# Reading a minibinder interface on an archaeal phosphatase

Our target is D,D-heptose 1,7-bisphosphate phosphatase from Archaea. The site combines an exposed strand, a helix beside it, and the helix and tail that end the chain shown here.

Target sequence: MSVHRAVFLDRDGVLTREKLDYVRTPEELEILPAIEAPLQEIRRRGFRIVIITNQSVVGRGLATDREMSRIHEKLRSELARLGCSVDGIYYCPHRPEEECSCRKPKPGLILRAADELGIDVARSYMIGDKEIDMEAARRAGCRGIRVPTNGTGLGEAVRNIALAEELSGK

Starting minibinder: MRKIYRSRRGEVDAYVLDRDGRTLIWLRLNARDDRLFRRKVDRFRDHFGGRDDRIEVRNDRRDDRFDDRR

Co-folded model of the target and the binder:
């Protein structure tokens, strides 16, 4: 029985700066401003925090899984300094052409995270900056809230979660 | 503009869309009777509707349900 609720978060454009080029090393990872208070509020409300990201840089041969692990170790460390622990990071390494089961807008990463971490997707939220994030949420059966790419909209998204929780309780 | 229906399980999908039809917010609302359903739809519009945003409420997740919003 799934007992946890989560906020699923895209990485690029939501927590870290989406760039025209790929993030291939930890040094290229840039934390966006104004994410500390929203992430703390998500945790305070009892949600797990899970990152769901497409990283075709791996399938294109431009970075290895080991390099992606180092990037995500830095991400965890940076978020920990902001007082925000992350319960999981899930990525799809595939190019769009590979027709995998996990690349957003497919729900595979969300569903895998939910199975592994005991998450009730129907009471969970996906925050992303693109339509593929919203579609992945819809296909997974989880709620979706959009933010502008590379913006400071995470705080508003968390306020929208608070309002949505009021609707669900009544 | 749009038709609002309730599923047999009392669930309905509610969307806030931008002018280009992109999803800004997606929620599933649980409403066990028509009065509660209408109240939740009204509160959804009050909470999430922007001046330039469209609000769509659906009672089915199949793609052809978008045809009724016109």
């Amino acid at each position: 029985m799934s007992v946890h609720r989560a906020v699923f978060l895209d990485r690029d454009g939501v927590l870290t700066r989406e760039k025209l080029d790929y993030v291939r090393t930890p040094e290229e990872l840039e934390i966006l401003p104004a994410i500390e208070a929203p992430l703390q509020e998500i945790r305070r409300r009892g949600f797990r925090i899970v990152i769901i990201t497409n990283q075709s840089v791996v399938g294109r041969g431009l970075a290895t899984d080991r390099e992606m692990s180092r990037i995500h170790e830095k991400l965890r460390s940076e978020l920990a300094r902001l007082g925000c622990s992350v319960d999981g990071i899930y990525y799809c390494p595939h190019r769009p052409e590979e027709e995998c089961s996990c690349r957003k807008p497919k729900p595979g990463l969300i569903l895998r995270a939910a199975d592994e971490l005991g998450i009730d997707v129907a009471r969970s939220y996906m925050i992303g900056d693109k339509e593929i994030d919203m579609e992945a949420a819809r296909r997974a059966g989880c709620r979706g809230i959009r933010v502008p790419t590379n913006g400071t909209g995470l705080g508003e998204a968390v306020r929208n979660i608070a309002l949505a929780e009021e609707l669900s309780g009544k | 503009m749009r038709k609002i229906y309730r599923s047999r399980r009392g669930e309905v999908d509610a969307y806030v869309l931008d002018r280009d039809g992109r999803t800004l917010i997606w929620l599933r609302l649980n409403a066990r009777d028509d009065r509660l359903f209408r109240r939740k739809v009204d509160r959804f519009r009050d909470h999430f509707g922007g001046r330039d945003d469209r609000i769509e409420v659906r009672n089915d997740r199949r793609d052809d349900r978008f045809d009724d919003r016109r």

The binder has 70 residues, so every residue numbered above 100 belongs to the target. The binder's third strand pairs with the target's backbone at Gly144 and Arg146, while its first helix lies against Leu163 and Leu167.

All structures and binding changes here are computed predictions, not measurements. Each round starts from the best design so far, which we call the baseline, and only swaps that improve on it carry forward.

## Round 1: L36Q

We begin in the binder's first helix, where Leu36 grazes the target's Lys170. With L36Q, the modelled interaction is about the same, and the baseline stays. Glutamine rests against Lys170 and hydrogen-bonds to its backbone, apparently to little effect here.

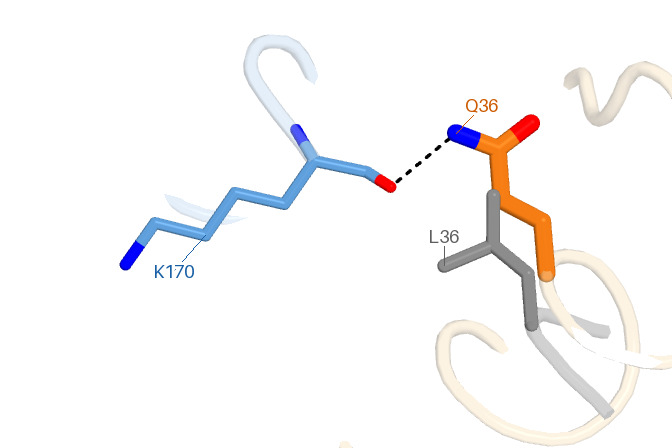
L36Q beside target Lys170, with the old side chain gray, the new one orange and the target blue. The close-ups each come from a single predicted structure, whose polar contacts are dashed; the text counts only contacts that most of the models share.

## Round 2: R22Q and R43F

Loop residue Arg22 sits against the target's like-charged Arg146, and Arg43, in the first helix, lies on Leu167. With both swapped, the modelled interaction gets stronger, giving a new baseline. Gln22 just brushes Glu131 and Arg146, while Phe43 keeps the Leu167 contact. Less repulsion or better hydrophobic packing could be responsible; we cannot separate them.

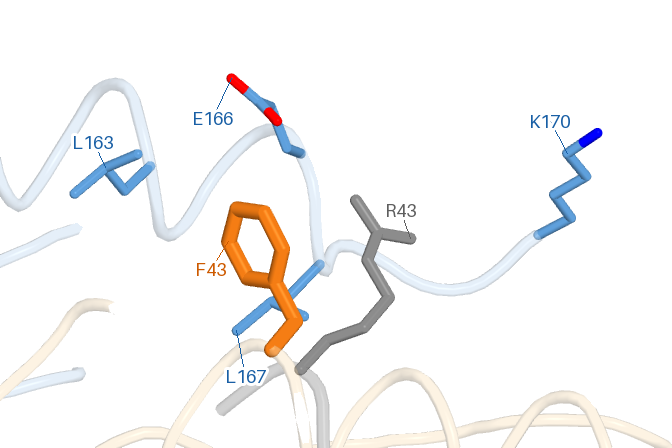
R43F among target Leu163, Glu166, Leu167 and Lys170.

## Round 3: I25Q

Ile25, on the pairing strand, nestles against Ile145 and Asn160. The I25Q variant is expected to be a far weaker binder. It has no reliable placement, suggesting that this spot needs a hydrophobic side chain suited to a strand.

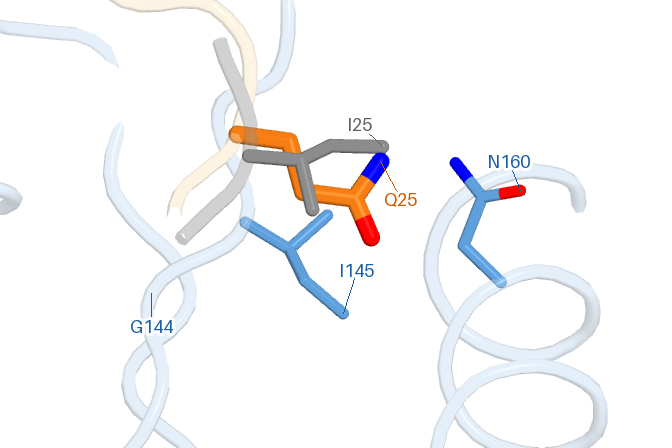
I25Q near target Gly144, Ile145 and Asn160.

## Round 4: T23I and K40Y

Loop residue Thr23 hydrogen-bonds to Glu131 and touches Met134; Lys40, in the first helix, leans on Leu167. Together, these swaps make the modelled interaction much weaker. No dependable arrangement emerges. Losing threonine's hydroxyl, adding a bulky ring, or both could explain it.

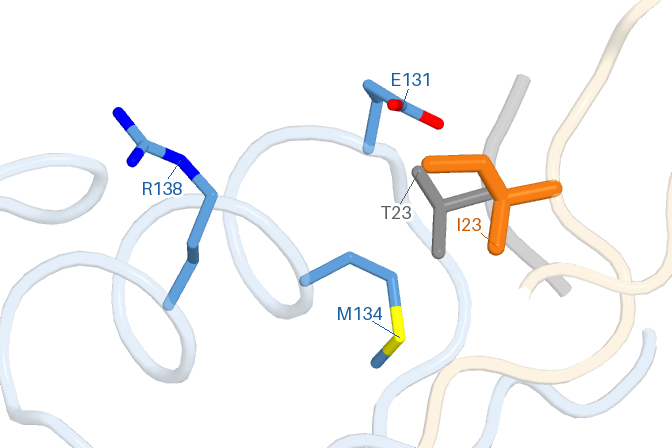
T23I with target Glu131, Met134 and Arg138.

## Round 5: F48Y

Just past the first helix, Phe48 contacts Asn160, Leu163 and Ala164. With tyrosine there, the modelled interaction gets weaker. The binder's position becomes uncertain, perhaps because the added hydroxyl fits poorly against this mostly nonpolar patch.

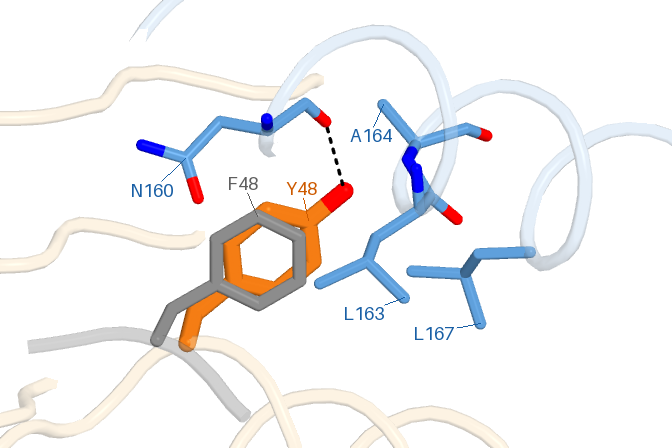
F48Y against target Asn160, Leu163, Ala164 and Leu167.

## Round 6: Q22F, L29G and R32E

Gln22 skims Glu131 and Arg146, strand residue Leu29 meets Leu167, and loop residue Arg32 has no lasting contact. We expect a far weaker binder from this combination. It finds no convincing fit. Glycine could remove packing and loosen the strand, though the other swaps may contribute.

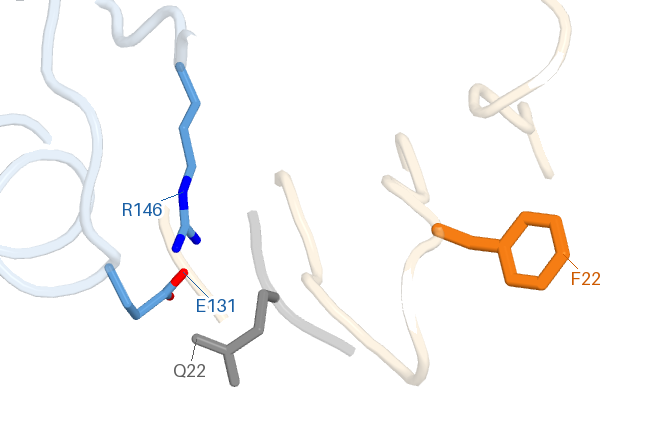
Q22F near target Glu131 and Arg146, with the variant overlaid on the earlier pose.

## Round 7: F44H

Phe44, in the first helix, only lightly touches Leu167. After F44H, the modelled interaction gets much weaker, and the complex is poorly defined. That light contact hardly explains the loss; the phenyl ring may also support the binder's own fold.

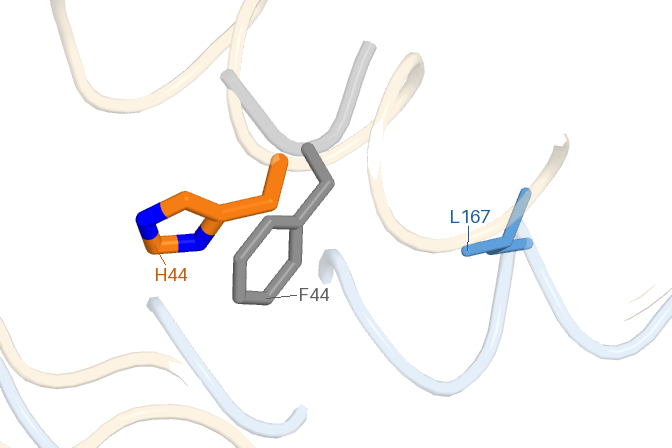
F44H beside target Leu167.

## Round 8: L36Q

In the current baseline, Leu36 has no consistent target partner. With L36Q, the modelled interaction gets stronger, and we keep the swap. Gln36 again touches Lys170 and bonds to its backbone, and binder Lys40 now reaches Lys170 too. The contrast with round 1 suggests that its value depends on the intervening swaps.

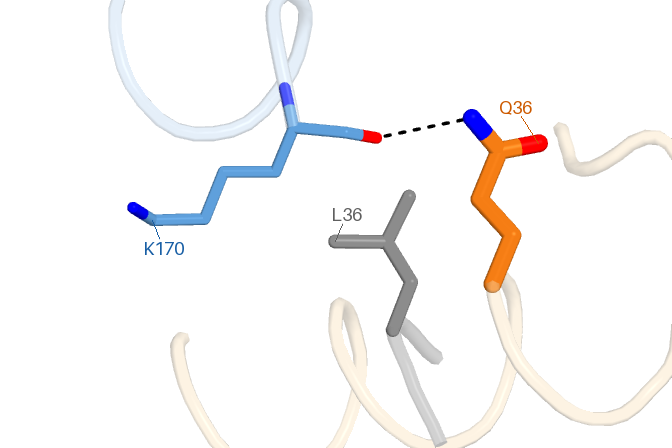
L36Q next to target Lys170.

## Round 9: D64Y and F66D

In the binder's second helix, Asp64 grazes Glu135 and Arg138, while Phe66 lies against Pro105, Glu131 and Glu135. Swapping both leaves the modelled interaction essentially unchanged, so the baseline stands. Neither new residue holds a target contact, which suggests the old contacts are dispensable.

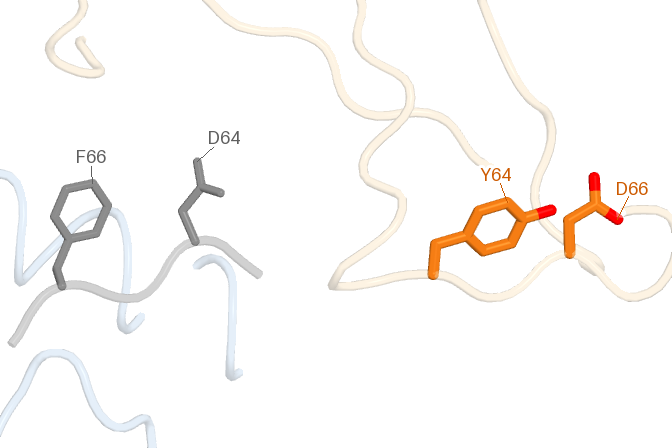
F66D and D64Y, with the old binder overlaid on the new pose and no target residue close enough to draw.

## Round 10: W26Y

On the pairing strand, Trp26 spans Arg138, Gly141, Cys142 and Arg143, and its backbone bonds to Gly144. W26Y is expected to give a much weaker binder. The variant cannot be placed reliably; its smaller ring probably covers too little of this surface.

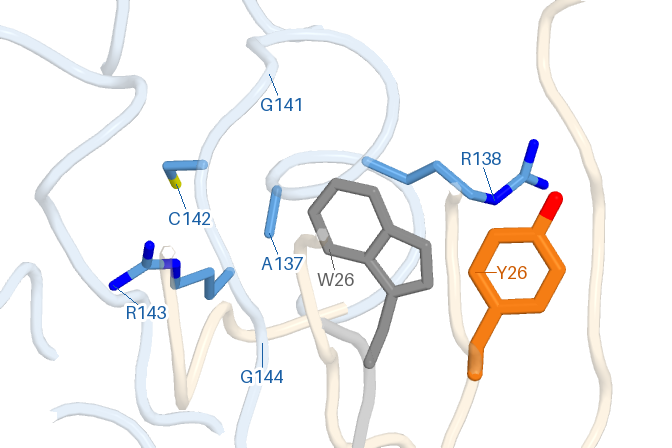
W26Y overlaid on the earlier pose, near target Ala137, Arg138 and Gly141 through Gly144.

## Round 11: F66W

We return to Phe66, which touches Pro105, Glu131 and Glu135. With tryptophan, the modelled interaction gets stronger, and this becomes the baseline. Trp66 itself has no stable target contact. Elsewhere, binder Arg28 gains a backbone hydrogen bond to Arg143 and Leu29 reaches Ser168, while Tyr15 eases off Arg138. The benefit may therefore be indirect.

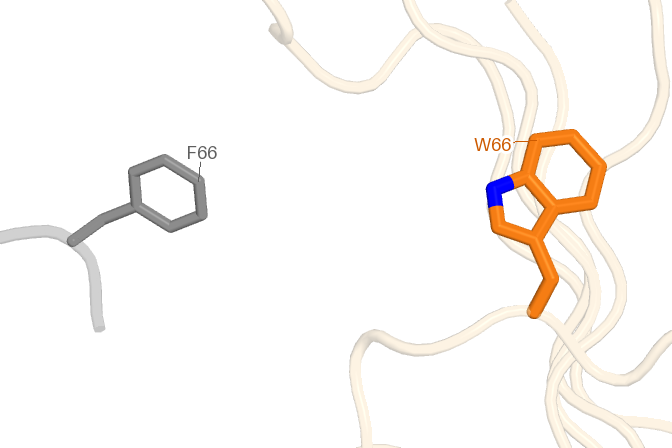
F66W, with the old binder overlaid on the new pose and no target residue within drawing range.

## Round 12: Y15W, T23H and F43E

Tyr15, on the second strand, brushes Arg138. Thr23 bonds to Glu131 and Arg138, and Phe43 covers Leu163, Glu166, Leu167 and Lys170. With all three swapped, the modelled interaction gets far weaker. The binder shifts: Trp15 meets Arg138 and His23 bonds to Glu131 and Arg146, but Glu43 retains only Leu167. Lost helix packing is one plausible cause.

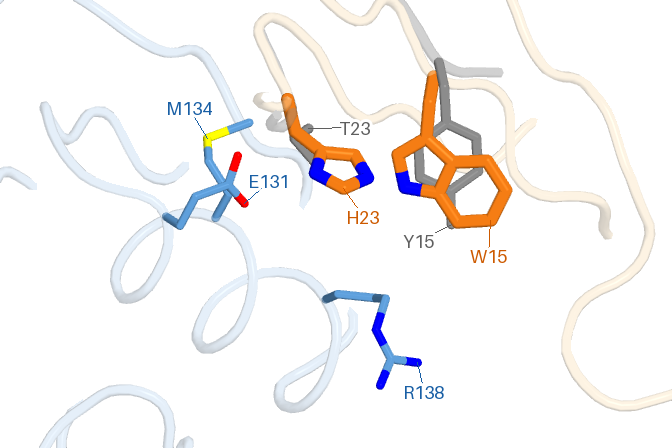
T23H and Y15W with target Glu131, Met134 and Arg138.

## Round 13: Q22R

Gln22 now rests on Glu131. Restoring arginine yields what is expected to be a much weaker binder. Arg22 presses against Arg146, and binder Arg28 and Leu29 lose their recently gained contacts. Charge repulsion may unsettle the strand in this setting.

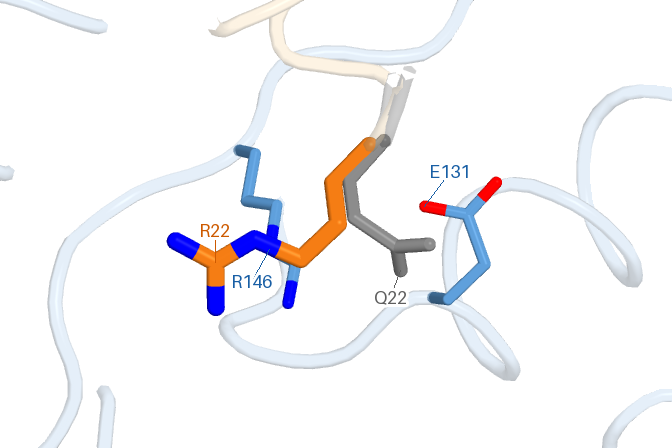
Q22R near target Glu131 and Arg146.

## Round 14: K40W and F43E

Lys40 touches Leu167 and Lys170 and bonds to the backbone of Ser168; Phe43 covers the same target helix. Here the modelled interaction gets far weaker. Trp40 keeps only Leu167, Glu43 scarcely reaches it, and binder Gln36 loses its bond to Lys170. Either swap could loosen the hold on this end of the target.

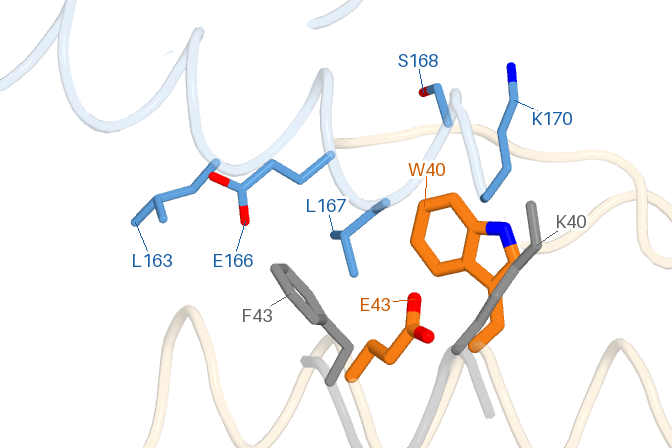
F43E and K40W along target Leu163, Glu166, Leu167, Ser168 and Lys170.

## Round 15: F44E

Phe44 sits against Leu167 in this baseline. The F44E variant is expected to be a far weaker binder, with no trustworthy placement. Taken with histidine earlier, glutamate suggests that this position tolerates polarity poorly.

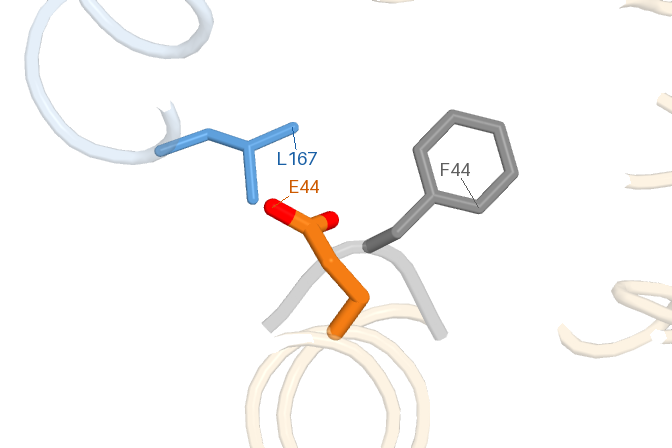
F44E beside target Leu167, with the variant overlaid on the earlier pose.

## Round 16: K40R

K40R keeps the charge of Lys40, which contacts Leu167, Ser168 and Lys170. The modelled interaction gets weaker. Arg40 touches Leu167 and bonds to the backbones of Ser168 and Lys170, but binder Arg28 loses its bond to Arg143 and Leu29 leaves Ser168. Accommodating the larger group may cost these strand contacts.

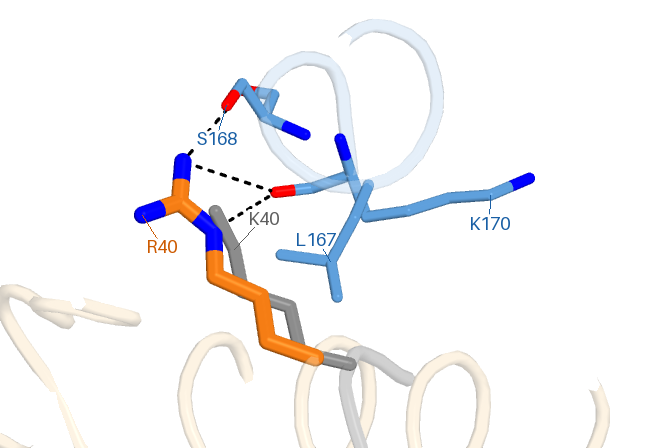
K40R with target Leu167, Ser168 and Lys170.

## Round 17: S7N, Q22R and R39D

Ser7, on the first strand, has no regular target contact, Gln22 lies on Glu131, and Arg39, in the first helix, grazes Lys170. This trio is expected to make a stronger binder and becomes the baseline.

Asn7 stays clear of the target, Asp39 skims Lys170, and Arg22 is near Arg146 without pressing on it. Binder Ile25 gains packing with Ile145, and Lys40 a bond to Leu167's backbone. Aspartate may suit the nearby lysine and offset the arginine's cost, but no swap can take individual credit.

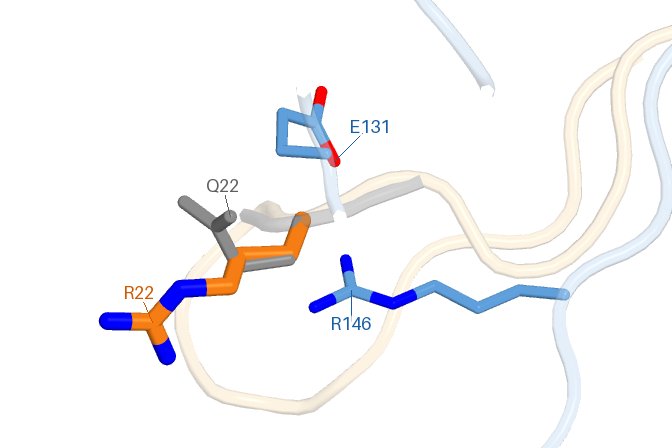
Q22R alongside target Glu131 and Arg146.

## Round 18: T23I and K40Q

Thr23 bonds to Glu131, and Lys40 to the backbones of Leu167 and Ser168. With both replaced, the modelled interaction gets much weaker. Ile23 keeps its backbone bond and Met134 contact but loses the side-chain bond; Gln40 merely touches Leu167. The missing hydrogen bonds probably matter, though their shares are unknown.

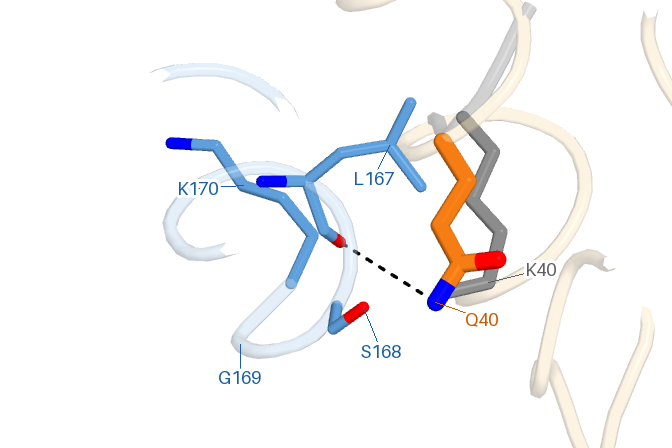
K40Q near target Leu167, Ser168, Gly169 and Lys170.

## What this target wants

The best design comes from round 17. It carries S7N, L36Q, R39D, R43F and F66W, and is expected to be a far stronger binder than the start, with a confidently predicted interface.

Final sequence: MRKIYRNRRGEVDAYVLDRDGRTLIWLRLNARDDRQFRDKVDFFRDHFGGRDDRIEVRNDRRDDRWDDRR

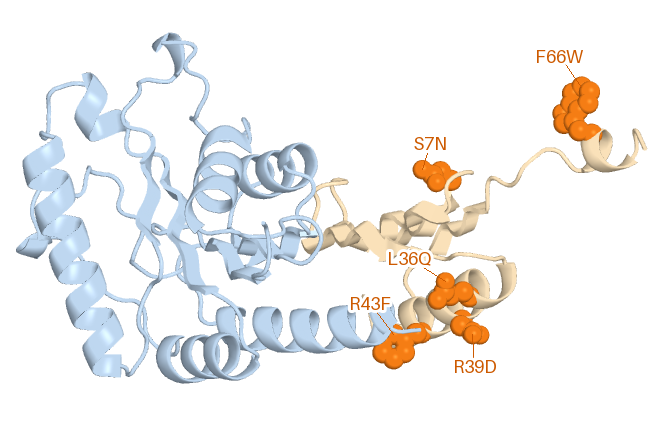
The final complex, target pale blue and binder pale orange, with side chains changed from the start as orange spheres.

The predictions favor a strand paired with the target's Gly144 and Arg146, bearing hydrophobic Ile25, Leu27 and Leu29 and the broad ring of Trp26. Around the target's Leu163 and Leu167, they favor phenylalanines at binder positions 43, 44 and 48. At the edges they favor hydrogen bonds: Thr23 to Glu131, and Gln36 and Lys40 to the backbone at the target's end.

They disfavor polar replacements at 25, 44 and 48, a smaller ring at 26, and bulkier residues at 40. Glutamate at 43 is suspect, though seen only with other swaps. Positive charge at 22, beside the target's Arg146, calls for caution: it is predicted to be costly alone, yet tolerated in combination.